Engineer: This site on ribosome-binding factor A mixes oily, polar and charged groups across helix, strand and loop. How can a nanobody cover it and still make up for the water it displaces?

The target sequence is: METARTRKVGELIKEEISEIIQKEIKDPRIGFVTITGVDVTPGLRFAHVFISVLGNKKQKESTLKGLQSSSGFLRKELSKRIRLKYFPELKFEFDPSIEAGRRIDKIIRKLHKHEEKRDKKTK

The starting nanobody is: EVQLVESGGGLVQPGGSLRLSCAASDYTISLYDMGWYRQAPGKGREFVAAINIKGKILYADSVKGRFTISRDNSKNTVYLQMNSLRAEDTAVYYCAAQRGLLRPFDYWGQGTQVTVSS

Backbone model:
């Protein structure tokens, strides 16, 4: 299912897409997003970009719409940085394995000691 | 290393106002998403407000309309203007910073106490 090549492409997309979103996307719907993973399908047809978004349900949905509406631009910019014969189409999705609020809250509660330790935090 | 220092906390009566400041060293705040969190005694730390590098702002519902986050790049400082304060706003307020989209807020200040009491 996943190969070394698809895994490597996914890692490259994850790193590069973060920079492009921050620096070049002007869509006001995009709020506070974390890219939690990128899964690339065999044959490099699709890249599933998983996200976690800070905010309420409406703000999370607004961010997803902004990223999805920017997918063509993002694919074009990524293809300049990652040379492939065919660059996968981007699909943005909420990370189903994370209710990020719960884990973020745990980390934040303990973070005052961050120079000594790090802890996970949820909502 | 990023260092964040909060100031402006104190004792205030209900309905009053305070302005918190968060000064940054070793970096330019315009390159970071900045946020405020608070922790009341016996409770978990909760999100209050954030401003990203493009100026988009997010507030927790409990403070919307009463608190205003802003950034002054010339002073390398982020502010939290807190109006119409209530007893439930009593907490230690923390400034936080995040660079990039791969890690959630991972830089934190030591906090400043806000107490709303008659």
């Amino acid at each position: 299912m996943e190969t070394a090549r698809t895994r490597k492409v996914g890692e490259l997309i994850k790193e590069e897409i973060s920079e492009i979103i921050q620096k070049e996307i002007k869509d006001p719907r995009i709020g506070f997003v974390t890219i939690t993973g990128v899964d690339v399908t065999p044959g490099l047809r699709f890249a599933h970009v998983f996200i976690s978004v800070l905010g309420n349900k409406k703000q999370k949905e607004s961010t997803l719409k902004g990223l999805q509406s920017s997918s063509g631009f993002l694919r074009k910019e990524l293809s300049k940085r990652i040379r492939l014969k065919y660059f996968p189409e981007l699909k943005f999705e909420f990370d189903p394995s994370i209710e990020a609020g719960r884990r973020i809250d745990k980390i934040i509660r303990k973070l005052h000691k961050h120079e000594e330790k790090r802890d996970k935090k949820t909502k | 290393e990023v260092q964040l220092v909060e100031s402006g906390g104190g004792l205030v009566q209900p309905g009053g106002s305070l302005r918190l400041s968060c000064a940054a060293s070793d970096y330019t705040i315009s390159l970071y998403d900045m946020g405020w969190y608070r922790q009341a005694p016996g409770k978990g730390r909760e999100f209050v407000a954030a401003i990203n590098i493009k100026g988009k702002i997010l507030y927790a519902d409990s403070v919307k309309g009463r608190f205003t986050i802003s950034r002054d790049n010339s002073k390398n400082t982020v502010y939290l203007q807190m109006n119409s304060l209530r007893a439930e706003d009593t907490a230690v307020y923390y400034c936080a910073a995040q660079r990039g989209l791969l890690r959630p807020f991972d830089y934190w200040g030591q906090g400043t106490q806000v107490t709303v009491s008659s």

Analyst: Every structure and effect here is a computed prediction, with nothing measured in a lab. Numbering runs sequentially along each chain, without an antibody scheme. The starting design has no reliable placement on the target.

Engineer: Is the variant with p.Ala50Met, p.Ile51Gln, p.Ile57Met and p.Leu101Thr an upgrade or a downgrade for binding?

Analyst: A predicted downgrade. The first three mutations add bulk, polarity or flexibility to the binder's CDR2 loop, and the last makes CDR3 less oily. Neither design docks convincingly, so contacts cannot explain it.

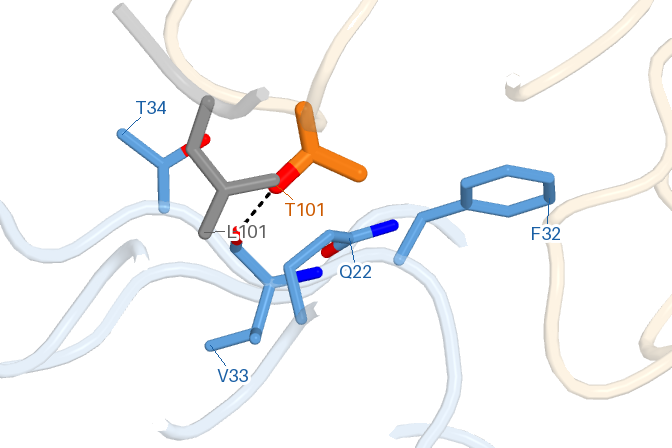
Binder p.Leu101Thr with target Gln22, Phe32, Val33 and Thr34, the old binder overlaid on the new pose (old side chain gray, new orange, target blue). Only one of the repeated predictions is pictured each time, with dashes for its possible hydrogen bonds; the text follows the consensus of the predictions, so the two can differ.

Engineer: Gain, loss or no change from p.Leu101Ile?

Analyst: A computed loss. This CDR3 side chain stays hydrophobic but branches closer to the backbone. Its place on the target remains uncertain.

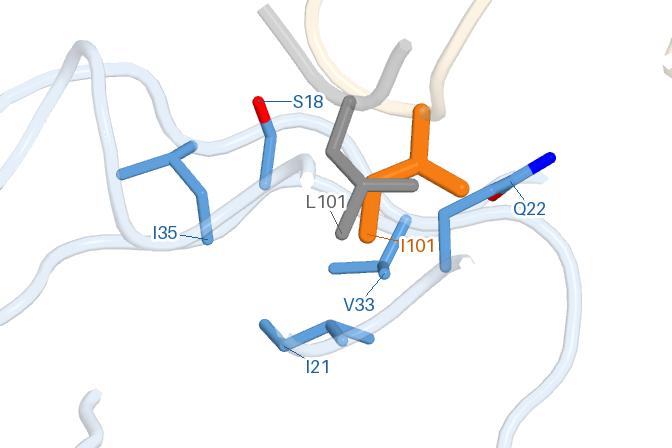
Binder p.Leu101Ile with target Ser18, Ile21, Gln22, Val33 and Ile35.

Engineer: Claim: the variant with p.Thr28Ser, p.Leu101Ile, p.Arg103Ser and p.Asp106Asn binds about as well as the current lead. True or false?

Analyst: False; it is predicted to bind worse. CDR1 loses a methyl group, while CDR3 takes the isoleucine and loses two opposite charges. There is no dependable interface to interpret.

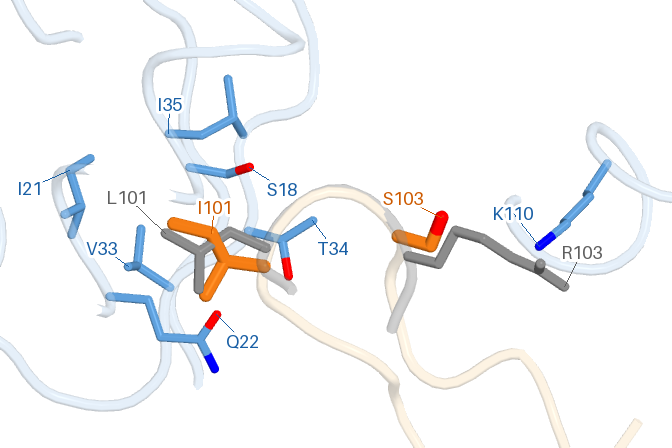
Binder p.Leu101Ile and p.Arg103Ser with target residues including Ser18, Gln22, Thr34 and Ile35.

Engineer: Is p.Leu101Ser an upgrade or a downgrade?

Analyst: A modelled downgrade. A small hydroxyl side chain replaces the CDR3 leucine. Losing hydrophobic surface may matter, but the docking is too uncertain to tell.

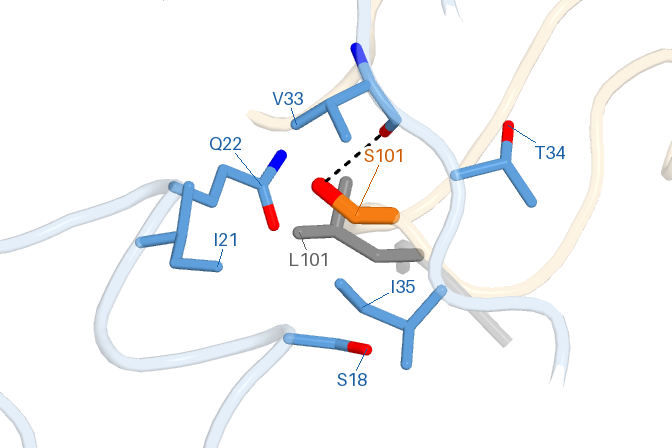
Binder p.Leu101Ser with target Ser18, Ile21, Gln22, Val33, Thr34 and Ile35.

Engineer: Gain, loss or no change from p.Ala50Phe, p.Ile53Leu, p.Arg103Gln and p.Asp106Gly?

Analyst: A predicted loss. CDR2 gains a ring and a differently branched side chain, and CDR3 sheds two charges. The binder still finds no settled position.

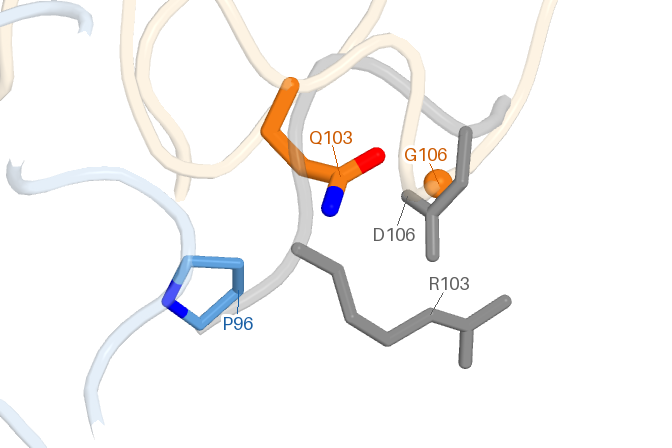
Binder p.Arg103Gln and p.Asp106Gly with target Pro96, the old binder overlaid on the new pose.

Engineer: Claim: p.Leu102Gly, p.Arg103Lys, p.Pro104Val and p.Phe105Glu together leave binding about equal. True or false?

Analyst: False; expected binding is worse. CDR3 gives up two large hydrophobic groups and a stiffening proline, though no trustworthy contacts link those losses to the result.

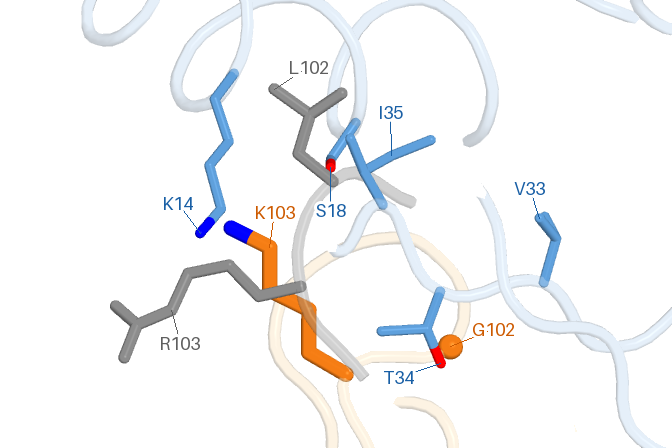
Binder p.Leu102Gly and p.Arg103Lys with target Lys14, Ser18, Val33, Thr34 and Ile35, the old binder overlaid on the new pose.

Engineer: Upgrade or downgrade with p.Asp33Asn, p.Gly100Arg, p.Leu102Met and p.Phe105Arg?

Analyst: Neither; a sideways move in the prediction. Neutralizing a CDR1 acid and adding CDR3 arginines makes the binder more positive without resolving its placement. The starting design remains the current lead.

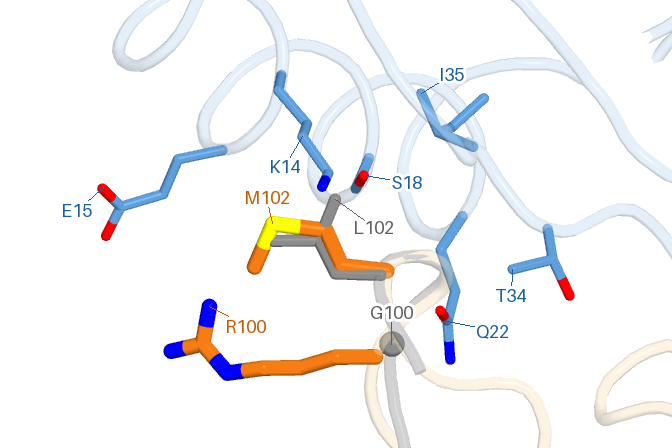
Binder p.Leu102Met and p.Gly100Arg with target Lys14, Glu15, Ser18, Gln22, Thr34 and Ile35.

Engineer: Gain, loss or no change from p.Asp33Tyr, p.Ala50Gly, p.Gly100Lys and p.Leu101Tyr?

Analyst: A computed loss. These mutations span all three binding loops, adding rings to CDR1 and CDR3 and trimming CDR2. With the docking unresolved, the cause is unclear.

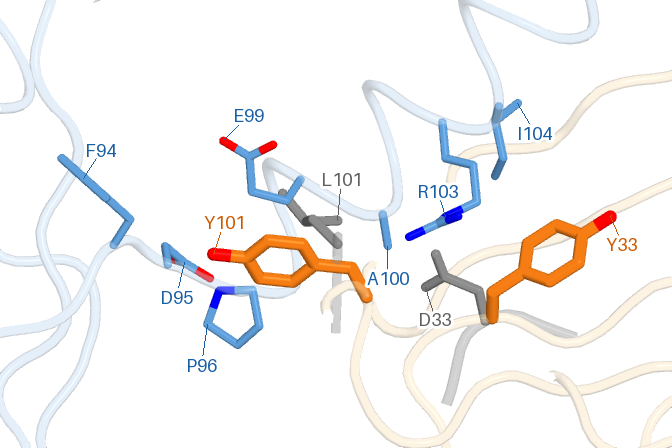
Binder p.Leu101Tyr and p.Asp33Tyr with target residues including Phe94, Pro96 and Ile104, the old binder overlaid on the new pose.

Engineer: Claim: the p.Gln98Arg variant and the current lead bind about equally. True or false?

Analyst: False; the variant is predicted to bind far better and becomes the current lead. With glutamine at this CDR3 position, the binder has no clear placement. Arginine hydrogen-bonds to the backbone of target Val33 and to target Thr34. Its longer reach and multiple hydrogen-bond donors plausibly anchor the loop to that strand.

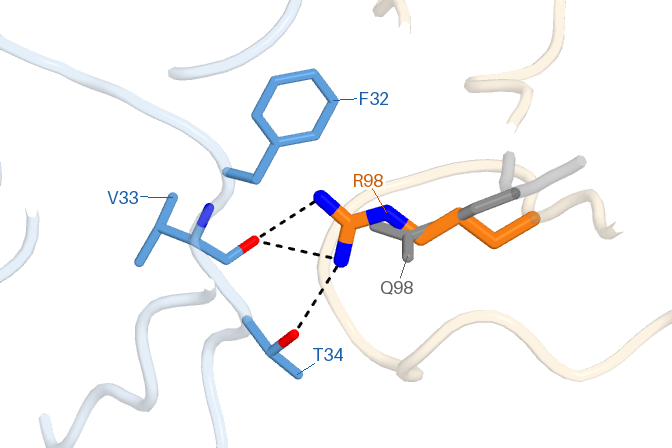
Binder p.Gln98Arg with target Phe32, Val33 and Thr34.

Engineer: With Arg98 carried forward, is p.Ile53Pro an upgrade or a downgrade?

Analyst: A predicted downgrade. Binder Ile53 in CDR2 rests against target Gln22, which proline only grazes. Binder Asp33 gains contact with target Phe32, but binder Leu58 loses target Gln59. Proline's short, constrained ring may both cover less surface and shift the loop.

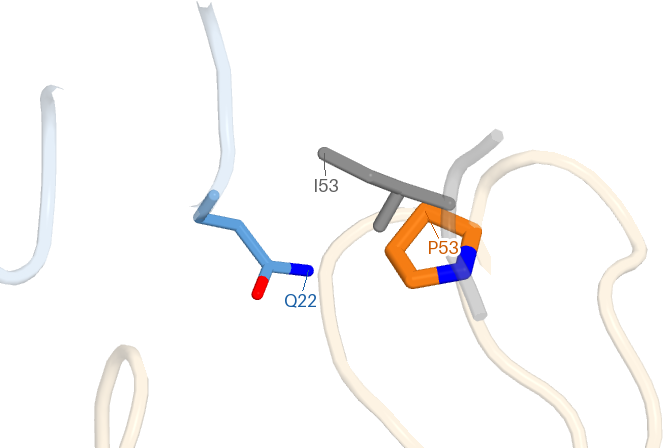
Binder p.Ile53Pro with target Gln22.

Engineer: Gain, loss or no change from p.Ile51Val, p.Leu58Val, p.Gly100Pro and p.Leu102Phe?

Analyst: A large modelled loss, and the placement becomes unreliable. In the current lead, CDR2 Leu58 lies against target Phe32, Leu54 and Gln59, and CDR3 Leu102 against target Lys14, Ser18 and Ile35. Binder Ile51 and Gly100 merely brush the target. Resizing the leucines could spoil their fit, but no mutation can be blamed alone.

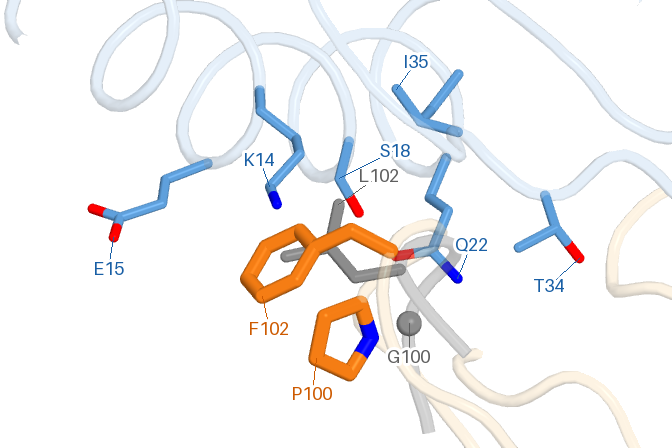
Binder p.Leu102Phe and p.Gly100Pro with target Lys14, Glu15, Ser18, Gln22, Thr34 and Ile35.

Engineer: Claim: p.Gly100Gln leaves binding about equal. True or false?

Analyst: False; computed binding is worse. The CDR3 glycine skims target Gln22, and glutamine only skims that residue and target Ser18. Binder Arg99 gains a hydrogen bond from its backbone to target Gln22, so contacts do not explain the decline. Perhaps the loop benefits from glycine's flexibility.

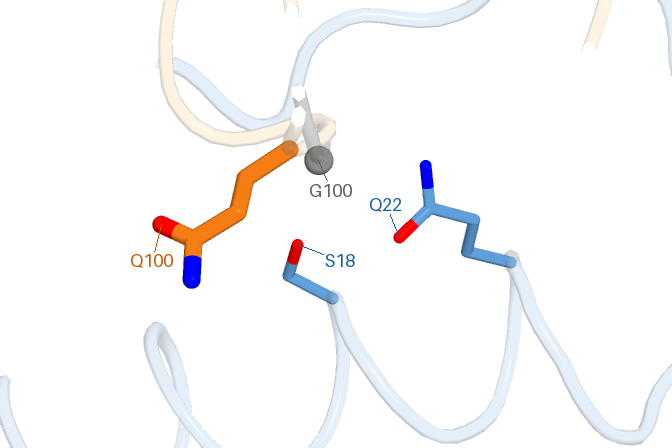
Binder p.Gly100Gln with target Ser18 and Gln22.

Engineer: Upgrade or downgrade with p.Ile53Pro, p.Ile57Val, p.Leu102Phe and p.Phe105Leu?

Analyst: A steep predicted downgrade, with no convincing docking left. Beforehand, CDR2 Ile57 and CDR3 Phe105 make only glancing contact with target Phe32 and Leu54, respectively. The proline is unfavorable alone, and binder Phe102 appears in both variants that lose the established placement. That makes the ring suspect without isolating it.

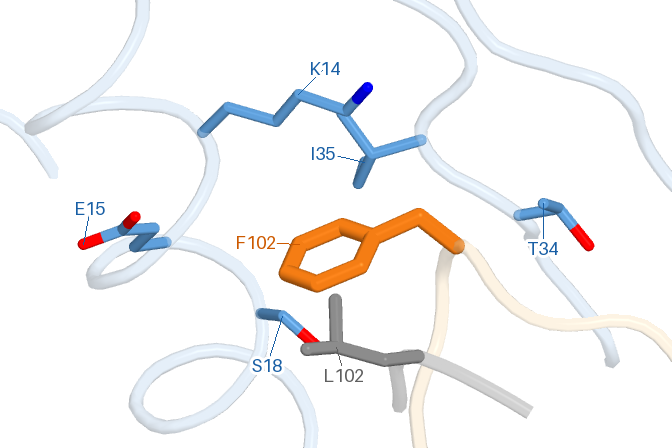
Binder p.Leu102Phe with target Lys14, Glu15, Ser18, Thr34 and Ile35.

Engineer: Gain, loss or no change from p.Ile51Phe, p.Ile53His, p.Lys56Val and p.Arg103Tyr?

Analyst: A large computed loss. CDR2 Lys56 lies along target Ile30 and Gly31 and hydrogen-bonds to the backbone of target Pro28. Valine has neither the reach nor the side-chain donor, and just brushes target Ile30 and Phe32. Binder positions 51 and 103 stay marginal. Binder His53 adds a hydrogen bond to the backbone of target Gln22, and binder Leu58 and Leu101 pick up target Gly55 and Val33, respectively. Losing the lysine may outweigh those additions, though the mutations are not separated.

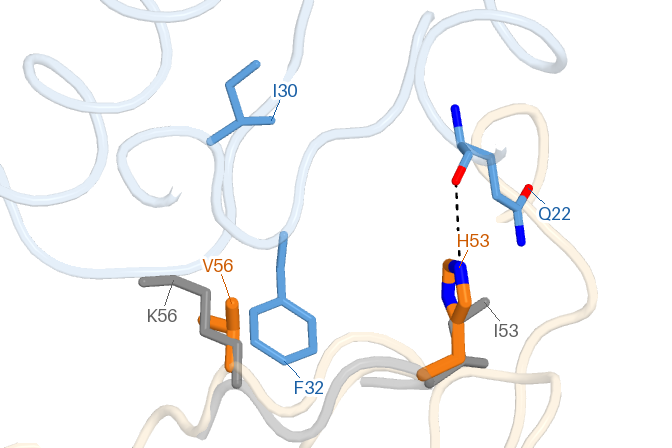
Binder p.Lys56Val and p.Ile53His with target Gln22, Ile30 and Phe32, the old binder overlaid on the new pose.

Engineer: Claim: the variant with p.Tyr32Leu, p.Leu101Ile, p.Arg103Thr and p.Asp106Asn about matches the current lead. True or false?

Analyst: False; it is predicted to bind better, and all four mutations carry forward. CDR3 Ile101 keeps leucine's contacts with target Ser18, Ile21 and Gln22 and its backbone-to-backbone hydrogen bond with target Ile35. It also nestles against target Val33 and Ile35. Binder position 103 still only grazes target Thr34, while positions 32 in CDR1 and 106 in CDR3 make no lasting contact before or after.

A closer hydrophobic fit is a tempting explanation, but p.Leu101Ile alone is unfavorable in the starting design. It may help only once binder Arg98 anchors the loop, or the accompanying mutations may supply the benefit.

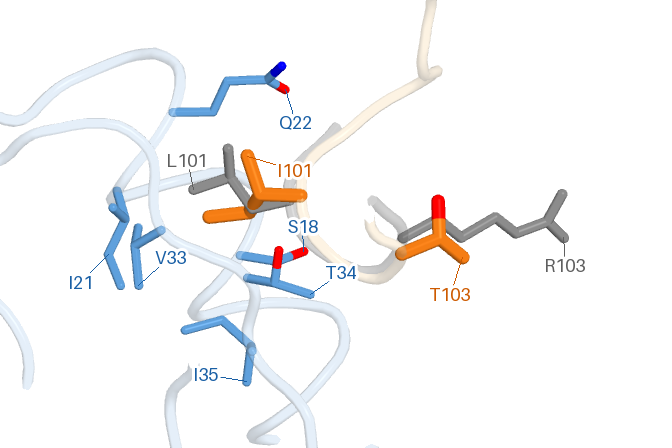
Binder p.Leu101Ile and p.Arg103Thr with target Ser18, Ile21, Gln22, Val33, Thr34 and Ile35.

Engineer: Is p.Asn52Thr an upgrade or a downgrade?

Analyst: A large predicted downgrade. Either CDR2 side chain sits against target Phe32, and binder Phe105 now meets that ring too. However, binder Lys56 loses its packing against target Ile30 and Gly31. Threonine's branching near the backbone may reshape CDR2 enough to displace the lysine.

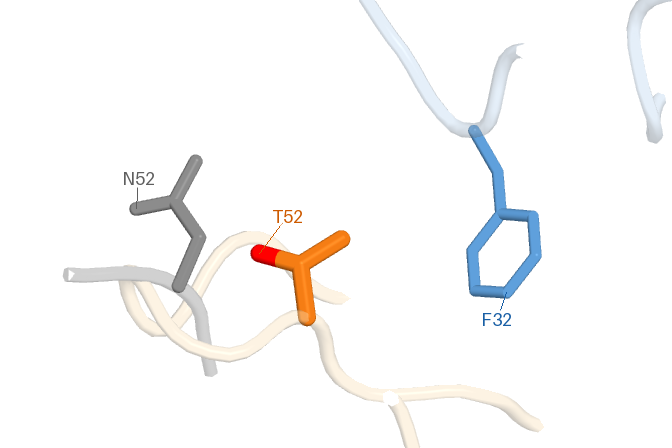
Binder p.Asn52Thr with target Phe32.

Engineer: Which design comes out best overall?

Analyst: The one carrying p.Tyr32Leu, p.Gln98Arg, p.Leu101Ile, p.Arg103Thr and p.Asp106Asn. It has a confidently modelled interface and is predicted to bind far better than the start.

Its sequence is: EVQLVESGGGLVQPGGSLRLSCAASDYTISLLDMGWYRQAPGKGREFVAAINIKGKILYADSVKGRFTISRDNSKNTVYLQMNSLRAEDTAVYYCAARRGILTPFNYWGQGTQVTVSS

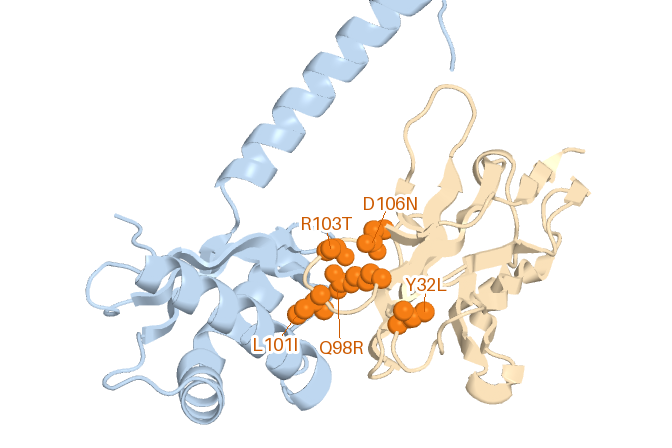
The whole final complex, target pale blue and binder pale orange, with side chains that differ from the start as orange spheres.

Engineer: What does this target want from a binder?

Analyst: The predictions favor hydrogen bonds to the target's backbone, surrounded by well-fitted hydrophobic side chains. In CDR3, the clearest evidence supports Arg98, a long donor reaching target Val33 and Thr34. Aliphatic binder Ile101 bridges the target's helix and strand, with binder Leu102 against target Lys14 and Ser18.

In CDR2, they favor Ala50, Asn52 and Leu58 around target Phe32, and Ile53 against target Gln22. Framework Phe47 covers target Leu54. Long lysines supply further donors: binder Lys54 to the backbone of target Ile21 and Ile25, and binder Lys56 to that of target Pro28. Several of these roles rest on modelled contacts alone.

The predictions disfavor threonine at binder position 52, proline at 53 and glutamine at 100. Shortening binder Lys56 or Leu58, or putting phenylalanine at 102, also looks risky, although that evidence comes only from combined mutations.